The surface this nanobody covers on KhpA, an RNA-binding protein from Thermorudis, runs from a pair of helical stretches, and the loop between them, across to the edge of a strand. It combines a small hydrophobic patch with arginines on one side and acidic residues on the other. None of these nanobodies was made or assayed, so every structure and every effect on binding is a computed prediction.

The target sequence, which may be one domain of the protein: MSGLIRYLASQLVERPDAIQIRSRRRGRAVIIRLSVAPDQLGKVIGREGRIARAMRTLLSIAAIRYGVHASLTIDDQIEPEQQPATEA

The starting nanobody: DVQLVESGGGLVQPGGSLRLSCAASGRTFSIYAMGWFRQAPGKEREFVVAIRGDRVLNDAVSLEGRFTISRDNAKNTVYLQINSLRPEDTAVYYCASTAVRLTSSYGPPDYYEYWGQGTLVTVSS

Predicted complex (target, then binder):
Amino acid sequence: MSGLIRYLASQLVERPDAIQIRSRRRGRAVIIRLSVAPDQLGKVIGREGRIARAMRTLLSIAAIRYGVHASLTIDDQIEPEQQPATEA
Amino acid sequence: DVQLVESGGGLVQPGGSLRLSCAASGRTFSIYAMGWFRQAPGKEREFVVAIRGDRVLNDAVSLEGRFTISRDNAKNTVYLQINSLRPEDTAVYYCASTAVRLTSSYGPPDYYEYWGQGTLVTVSS
Repeated sequence: MSGLIRYLASQLVERPDAIQIRSRRRGRAVIIRLSVAPDQLGKVIGREGRIARAMRTLLSIAAIRYGVHASLTIDDQIEPEQQPATEA
Repeated sequence: DVQLVESGGGLVQPGGSLRLSCAASGRTFSIYAMGWFRQAPGKEREFVVAIRGDRVLNDAVSLEGRFTISRDNAKNTVYLQINSLRPEDTAVYYCASTAVRLTSSYGPPDYYEYWGQGTLVTVSS
């Protein structure tokens, strides 16, 4: 399920490598957090939320196959990668 | 999904006051922020003010003075109090909400997922 959201978001934003996805399971509930850079929020939300709603709908359909309820949270809180310093 | 219904618009005289209401229904537990935009004829939608929990989210247009947002948590309703009305306040006022966790900016309309039908405020000159 997080792979579905990663794929969709990567098609929408200018910097797909900056996308972060976290998932948490609470019983039969799965919470997927999609974080994108602030300047990319509009691209994943879409006009009047149309894209965000579409992603939530597709996620709900996928979640049926696993017997879970999935929800999508979107934010702009990009956490630093667990990588060596910013030097190349 | 979230449904938003505005009310309270109408015709007012300059210097008057008006209180707009926006009732939210549906998946209201997912709302992160609610707020108000307005659109005057021939102009883009303009951010007025928003609220997150009890925290008011302002920009320079609404920092002081005439526009005050409040909310009734028990009713999932936000209010926009508009005082000292001027002809340039004539616009359609839209309620908007988002489940997106906004940390750096809250004024862009494309960050808001759900919108009401709008309520017209006319200030006669």

Residues are numbered sequentially along each chain, without an antibody numbering scheme. At the start, the binder reached the target almost entirely through its CDR3 loop. That loop lay over the target's hydrophobic Leu41, Ile45 and Ile74, extending to Asp76 in one direction and to Arg53 and Arg56 in the other. A script chose the edits, and each variant was built on the running best and compared with it.

## Variant 1: N58K+D110L

N58K+D110L made the nanobody much less likely to bind, by the model. The binder's Asn58, in CDR2, had made no lasting contact with the target, while its Asp110, in CDR3, had rested against the target's Gly42. The variant could not be placed on the target with confidence, so there were no new contacts to read, and this result alone could not separate the edits.

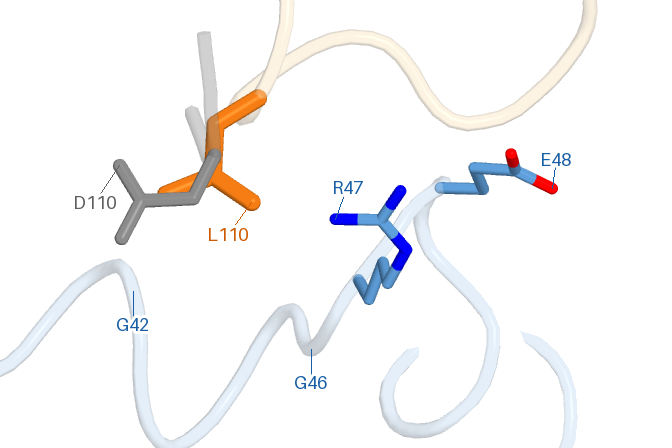
D110L near the target's Gly42, Gly46, Arg47 and Glu48, with the old side chain in gray, the new one in orange and target residues in blue. Only one of the repeated predictions is pictured each time, with dashes for its possible hydrogen bonds; the text counts only contacts that most of the models share.

## Variant 2: D110L

With D110L alone, the model again judged binding far less likely. The binder's aspartate had lain against Gly42 on a target helix, and with leucine there the complex had no reliable arrangement. This edit was therefore enough to cause a large drop. Glycine leaves the helix backbone exposed, and a small polar neighbor may suit that surface better than a bulkier, greasy one. The starting design remained the running best.

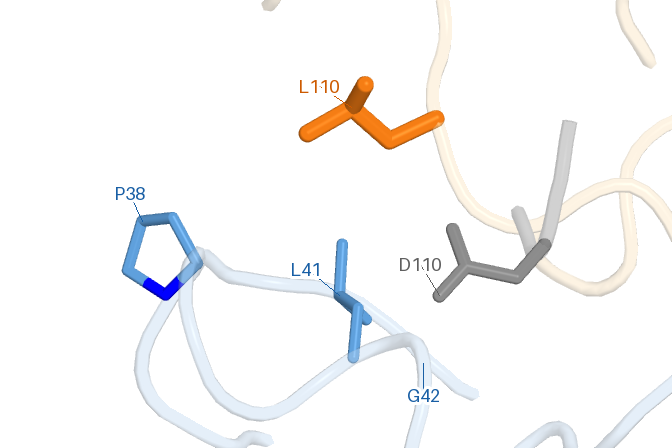
D110L, with the variant laid onto the earlier design's pose, beside the target's Pro38, Leu41 and Gly42.

## Variant 3: L57P+A99E

The L57P+A99E variant was more likely to bind, according to the model. Binder position 57, in CDR2, had no steady contact as either leucine or proline. In CDR3, Ala99 had only grazed the target's Arg56 and Ile74, whereas Glu99 lay against Arg56 and formed a salt bridge with it.

Glutamate has the reach and negative charge that alanine lacks, which makes the salt bridge the natural explanation, although an indirect effect of the proline could not be excluded. Both edits were carried forward in the new running best.

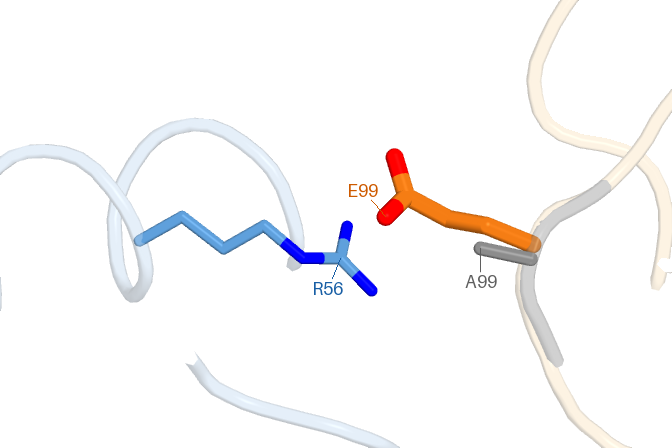
A99E beside the target's Arg56.

## Variant 4: V100P

V100P sharply lowered the modelled likelihood of binding. The binder's Val100 had nestled among the target's Leu41, Ile45 and Ile74, and the proline variant found no dependable placement. Valine's branched side chain suits such a hydrophobic patch, and it readily adopts an extended backbone. Proline restricts that backbone, so it may have disturbed both the packing and the neighboring binder residue Arg101, whose main chain paired with the target's Ile74.

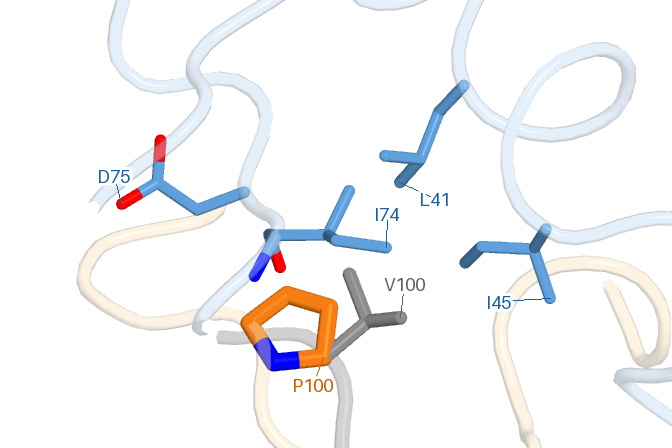
V100P among the target's Leu41, Ile45, Ile74 and Asp75.

## Variant 5: S105R

By the model, S105R left the binder less likely to bind. Serine and arginine at this CDR3 position both only brushed the target's Asp76, so the added positive charge gained no salt bridge. Nearby, the binder's Arg101 acquired a backbone hydrogen bond with Asp76, while its Ser104 lost a side-chain bond to the same residue. The loop seems to have shifted, but this exchange does not clearly explain the decline.

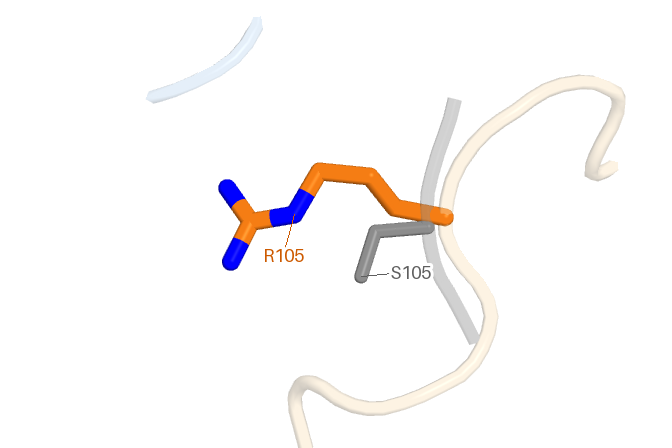
S105R, with no target residue close enough to be drawn.

## Variant 6: T103D+S104F

Predicted binding became much less likely with T103D+S104F. The binder's Thr103 and Ser104 had each hydrogen-bonded to the target's Asp76 through both backbone and side chain. Asp103 kept the backbone bond and gained a hydrogen bond to the target's Gln77, but it put a negative charge close to Asp76. Phe104 leaned on the target's Pro38 and Asp76 without bonding to either.

Charge repulsion and lost hydrogen bonds could both have contributed, and the pair did not reveal which mattered more.

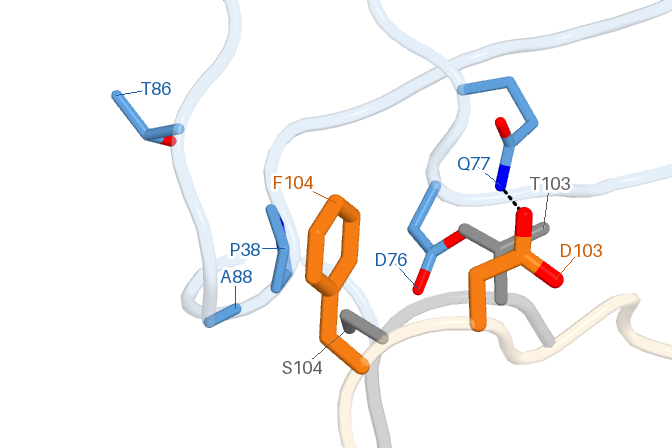
T103D+S104F near the target's Pro38, Asp76 and Gln77.

## Variant 7: S104R

The model rated S104R more likely to bind. The binder's Arg104 gave up serine's side-chain hydrogen bond to the target's Asp76, but kept the backbone bond and lay against both Pro38 and Asp76. That side-chain bond was evidently dispensable here.

Arginine's long stem offers packing, and its positive charge may suit the acidic surroundings, though no salt bridge appeared. Phenylalanine had reached the same target residues in the previous variant, without the charge or the backbone bond. S104R joined the running best.

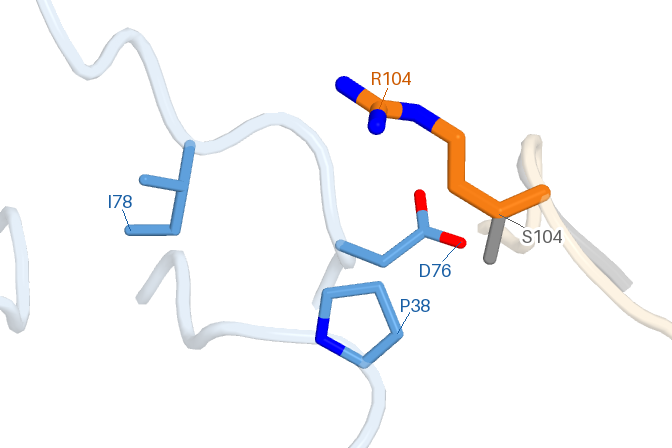
S104R beside the target's Pro38, Asp76 and Ile78.

## Variant 8: N58K+D110L

N58K+D110L, now applied to the updated running best, was once more far less likely to bind in the model. As before, the binder's Asn58 had no regular target partner, its Asp110 had sat against the target's Gly42, and the variant's position was uncertain. The edits adopted in the meantime did not offset the pair, and variant 2 pointed to the leucine as the probable cause.

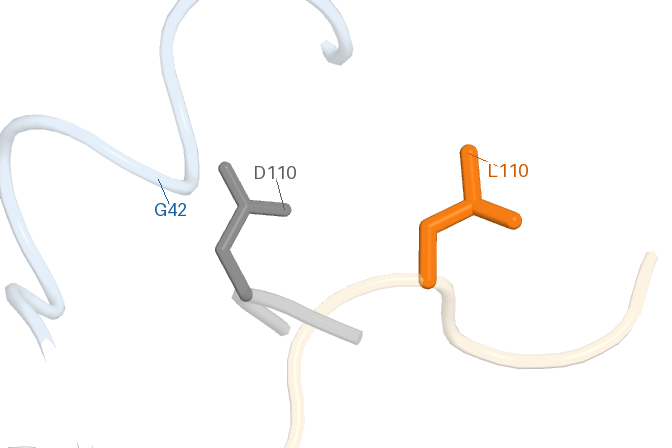
D110L beside the target's Gly42, with the variant laid onto the earlier design's pose.

## Variant 9: E99G+P109E

For E99G+P109E, the computed likelihood of binding fell steeply. The binder's Glu99 had formed the salt bridge with the target's Arg56, while Pro109 had made no consistent contact. No trustworthy complex emerged for the variant. Glycine cannot supply that charge pairing, and adding a glycine while removing a proline may also have loosened CDR3.

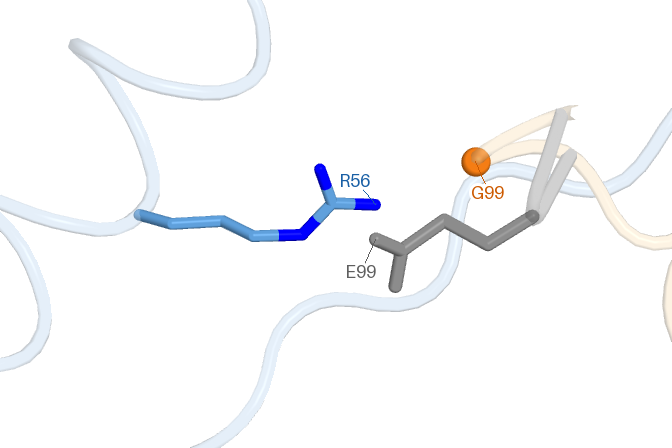
E99G beside the target's Arg56.

## Variant 10: R104G+D110L

Combining R104G+D110L gave a design that the model found much less likely to bind. The binder's Gly104 lost arginine's packing against the target's Pro38 and its backbone bond to Asp76, leaving only a faint contact with Asp76. Leu110 merely skimmed the target's Gly42 and Ile45, so its hydrophobic side chain gained little from the nearby patch. Since D110L had been damaging by itself, the separate cost of R104G stayed unknown.

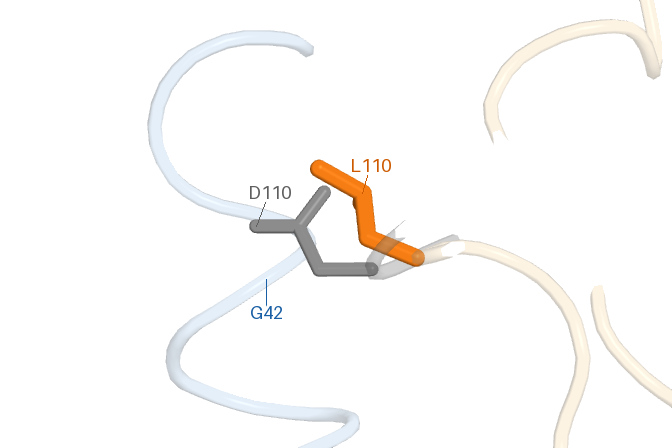
D110L next to the target's Gly42.

## Variant 11: E99Y+Y111W

E99Y+Y111W brought a large drop in the predicted chance of binding. The binder's Tyr99 hardly reached the target's Arg56, and the salt bridge was gone. Further along CDR3, Tyr111 had rested on the target's Leu41 and hydrogen-bonded to the backbone of Pro38. Trp111 touched Pro38, Leu41 and Ile45 but lacked that bond.

The binder's Val100 also lost contact with Leu41, perhaps crowded by the larger ring. Broader packing at position 111 did not compensate for these combined losses.

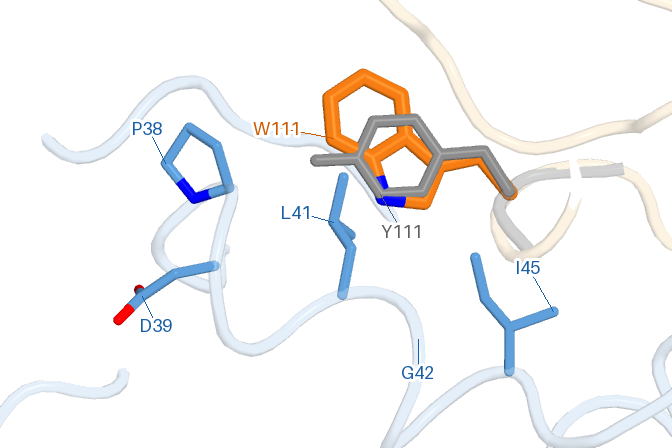
Y111W near the target's Pro38, Leu41, Gly42 and Ile45.

## Variant 12: S105L+Y111L

Binding was far less likely with S105L+Y111L, by the model. The binder's Leu105, like serine, stayed at the fringe of the target's Asp76. Leu111 still lay on the target's Leu41, but its side chain could not hydrogen-bond to the Pro38 backbone.

Elsewhere, the binder's Arg101 gained a salt bridge with the target's Asp75 and a backbone bond with Asp76, while approaching the like-charged Arg33. The binder's Val100 came away from Leu41, and its Thr103 from Gln77. The missing bond at position 111 was thus only one possible cause in a wider rearrangement.

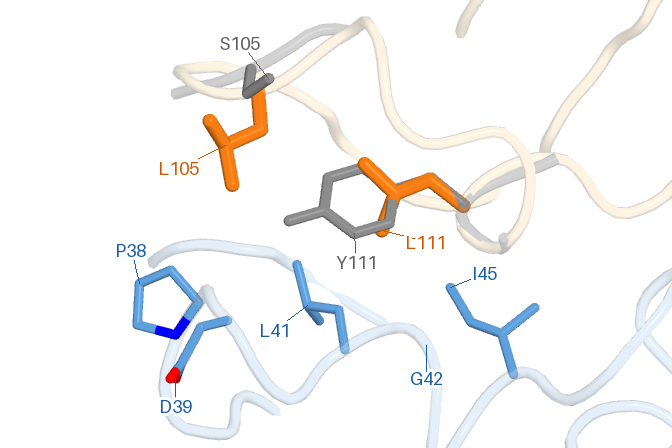
Y111L and S105L, with the target's Pro38, Leu41, Gly42 and Ile45.

## Variant 13: L102I+Y112F

The model scored L102I+Y112F as much less likely to bind. Before and after, binder residue 102 made only glancing contact with the target's Leu41 and Asp76, and residue 112 with Glu48 and Gly49. The contacts do not explain this result. Moving a side-chain branch or removing a hydroxyl might have altered how CDR3 supported itself, but that is conjecture.

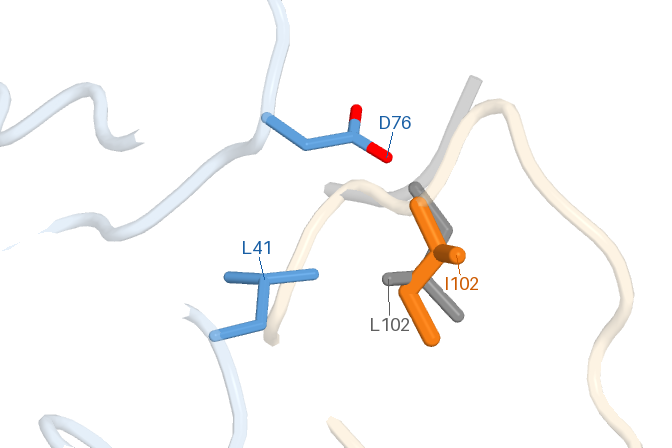
L102I near the target's Leu41 and Asp76.

## Variant 14: E99G+R101G

With E99G+R101G, the modelled prospect of binding declined greatly. The binder's Gly99 lost the salt bridge to the target's Arg56 and only grazed Ile74. Gly101 kept the backbone pairing with Ile74 and extended it to Asp76, but gave up arginine's contact with Asp75. Backbone pairing apparently could not make up for the missing side chains, and the glycines may also have made the loop too flexible.

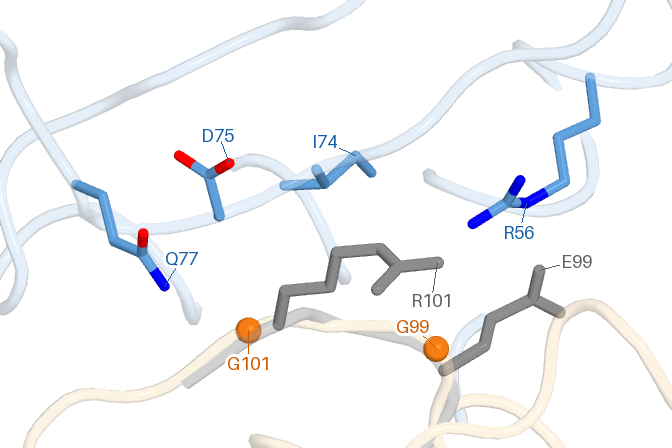
R101G and E99G near the target's Arg56, Ile74, Asp75 and Gln77.

## Variant 15: P57I+E99V

The P57I+E99V variant came out far less likely to bind in the prediction. Binder position 57 still had no stable contact. Val99, short and uncharged, only brushed the target's Arg56 and Ile74, much as the original alanine had. This again suggested that the salt bridge mattered, although every replacement of Glu99 had come with another edit.

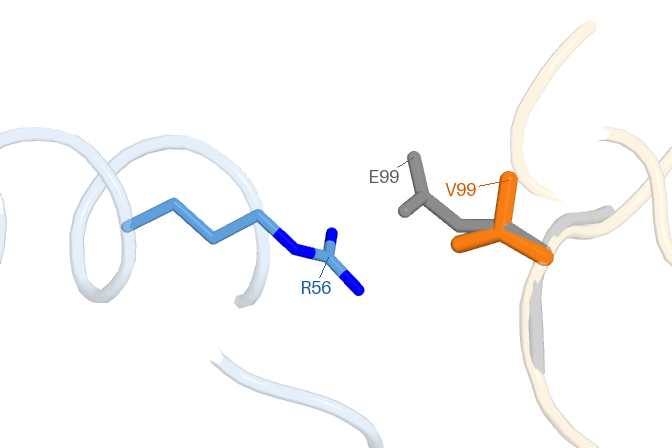
E99V beside the target's Arg56.

## Variant 16: N58K+Y111H

N58K+Y111H made binding more likely, by the model. The binder's Lys58, like asparagine, had no sustained target contact. His111 preserved both of tyrosine's roles, lying against the target's Leu41 and hydrogen-bonding to the Pro38 backbone. The binder's Thr103 also gained packing against the target's Asp76.

Histidine supplies a hydrogen-bond donor on a smaller ring, and it kept the bond that tryptophan and leucine had lost. It may have let the loop settle more comfortably, but the gain could not be assigned to either edit alone. Both were carried forward.

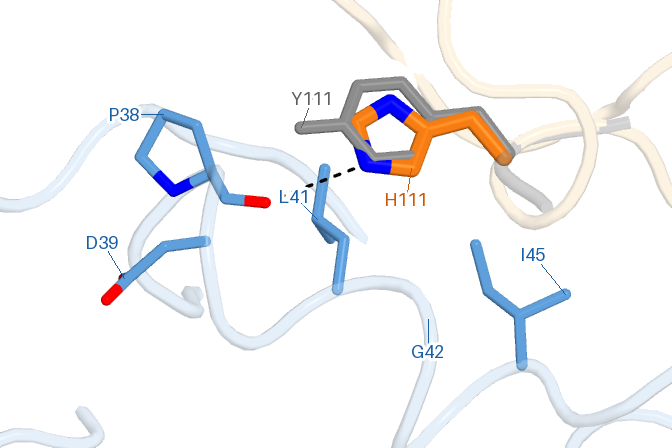
Y111H near the target's Pro38, Leu41, Gly42 and Ile45.

## What this target wants from a binder

The best design overall was variant 16, carrying L57P+N58K+A99E+S104R+Y111H. The model placed its interface confidently and rated it far more likely to bind than the starting nanobody.

Its sequence: DVQLVESGGGLVQPGGSLRLSCAASGRTFSIYAMGWFRQAPGKEREFVVAIRGDRVPKDAVSLEGRFTISRDNAKNTVYLQINSLRPEDTAVYYCASTEVRLTRSYGPPDHYEYWGQGTLVTVSS

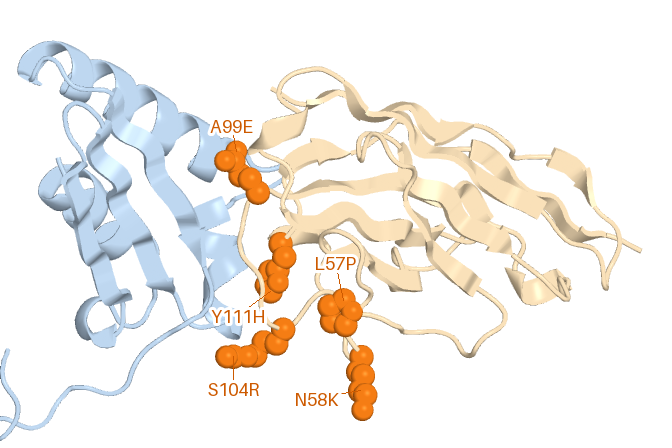
The whole final complex, with the target in pale blue, the binder in pale orange and the side chains that differ from the start as orange spheres.

The predictions favor a CDR3 with a compact hydrophobic residue, valine, at binder position 100, set against the target's Leu41, Ile45 and Ile74. Beside it, the binder's Arg101 pairs its backbone with Ile74 and rests against Asp75. On the basic side, they favor glutamate at binder position 99, joining Glu113 in pairing with the target's Arg56. The binder's Tyr114 and framework Trp115 cover the target's Arg53 and Glu48, though these residues and Glu113 were never varied.

Around the target's Asp76, the predictions favor a neutral hydrogen-bonding threonine at binder position 103 and arginine at 104. Position 110 appears to suit aspartate against the target's Gly42, and position 111 a ring such as histidine or tyrosine that can touch Leu41 while bonding to the Pro38 backbone.

The clearest edits to avoid, each unfavorable alone in the model, are proline at binder position 100, leucine at 110 and, less severely, arginine at 105. Paired edits also argue against removing the charge at 99, placing an acid at 103, losing the hydrogen bond at 111, or assuming that the lightly contacting positions 102 and 112 are free to change.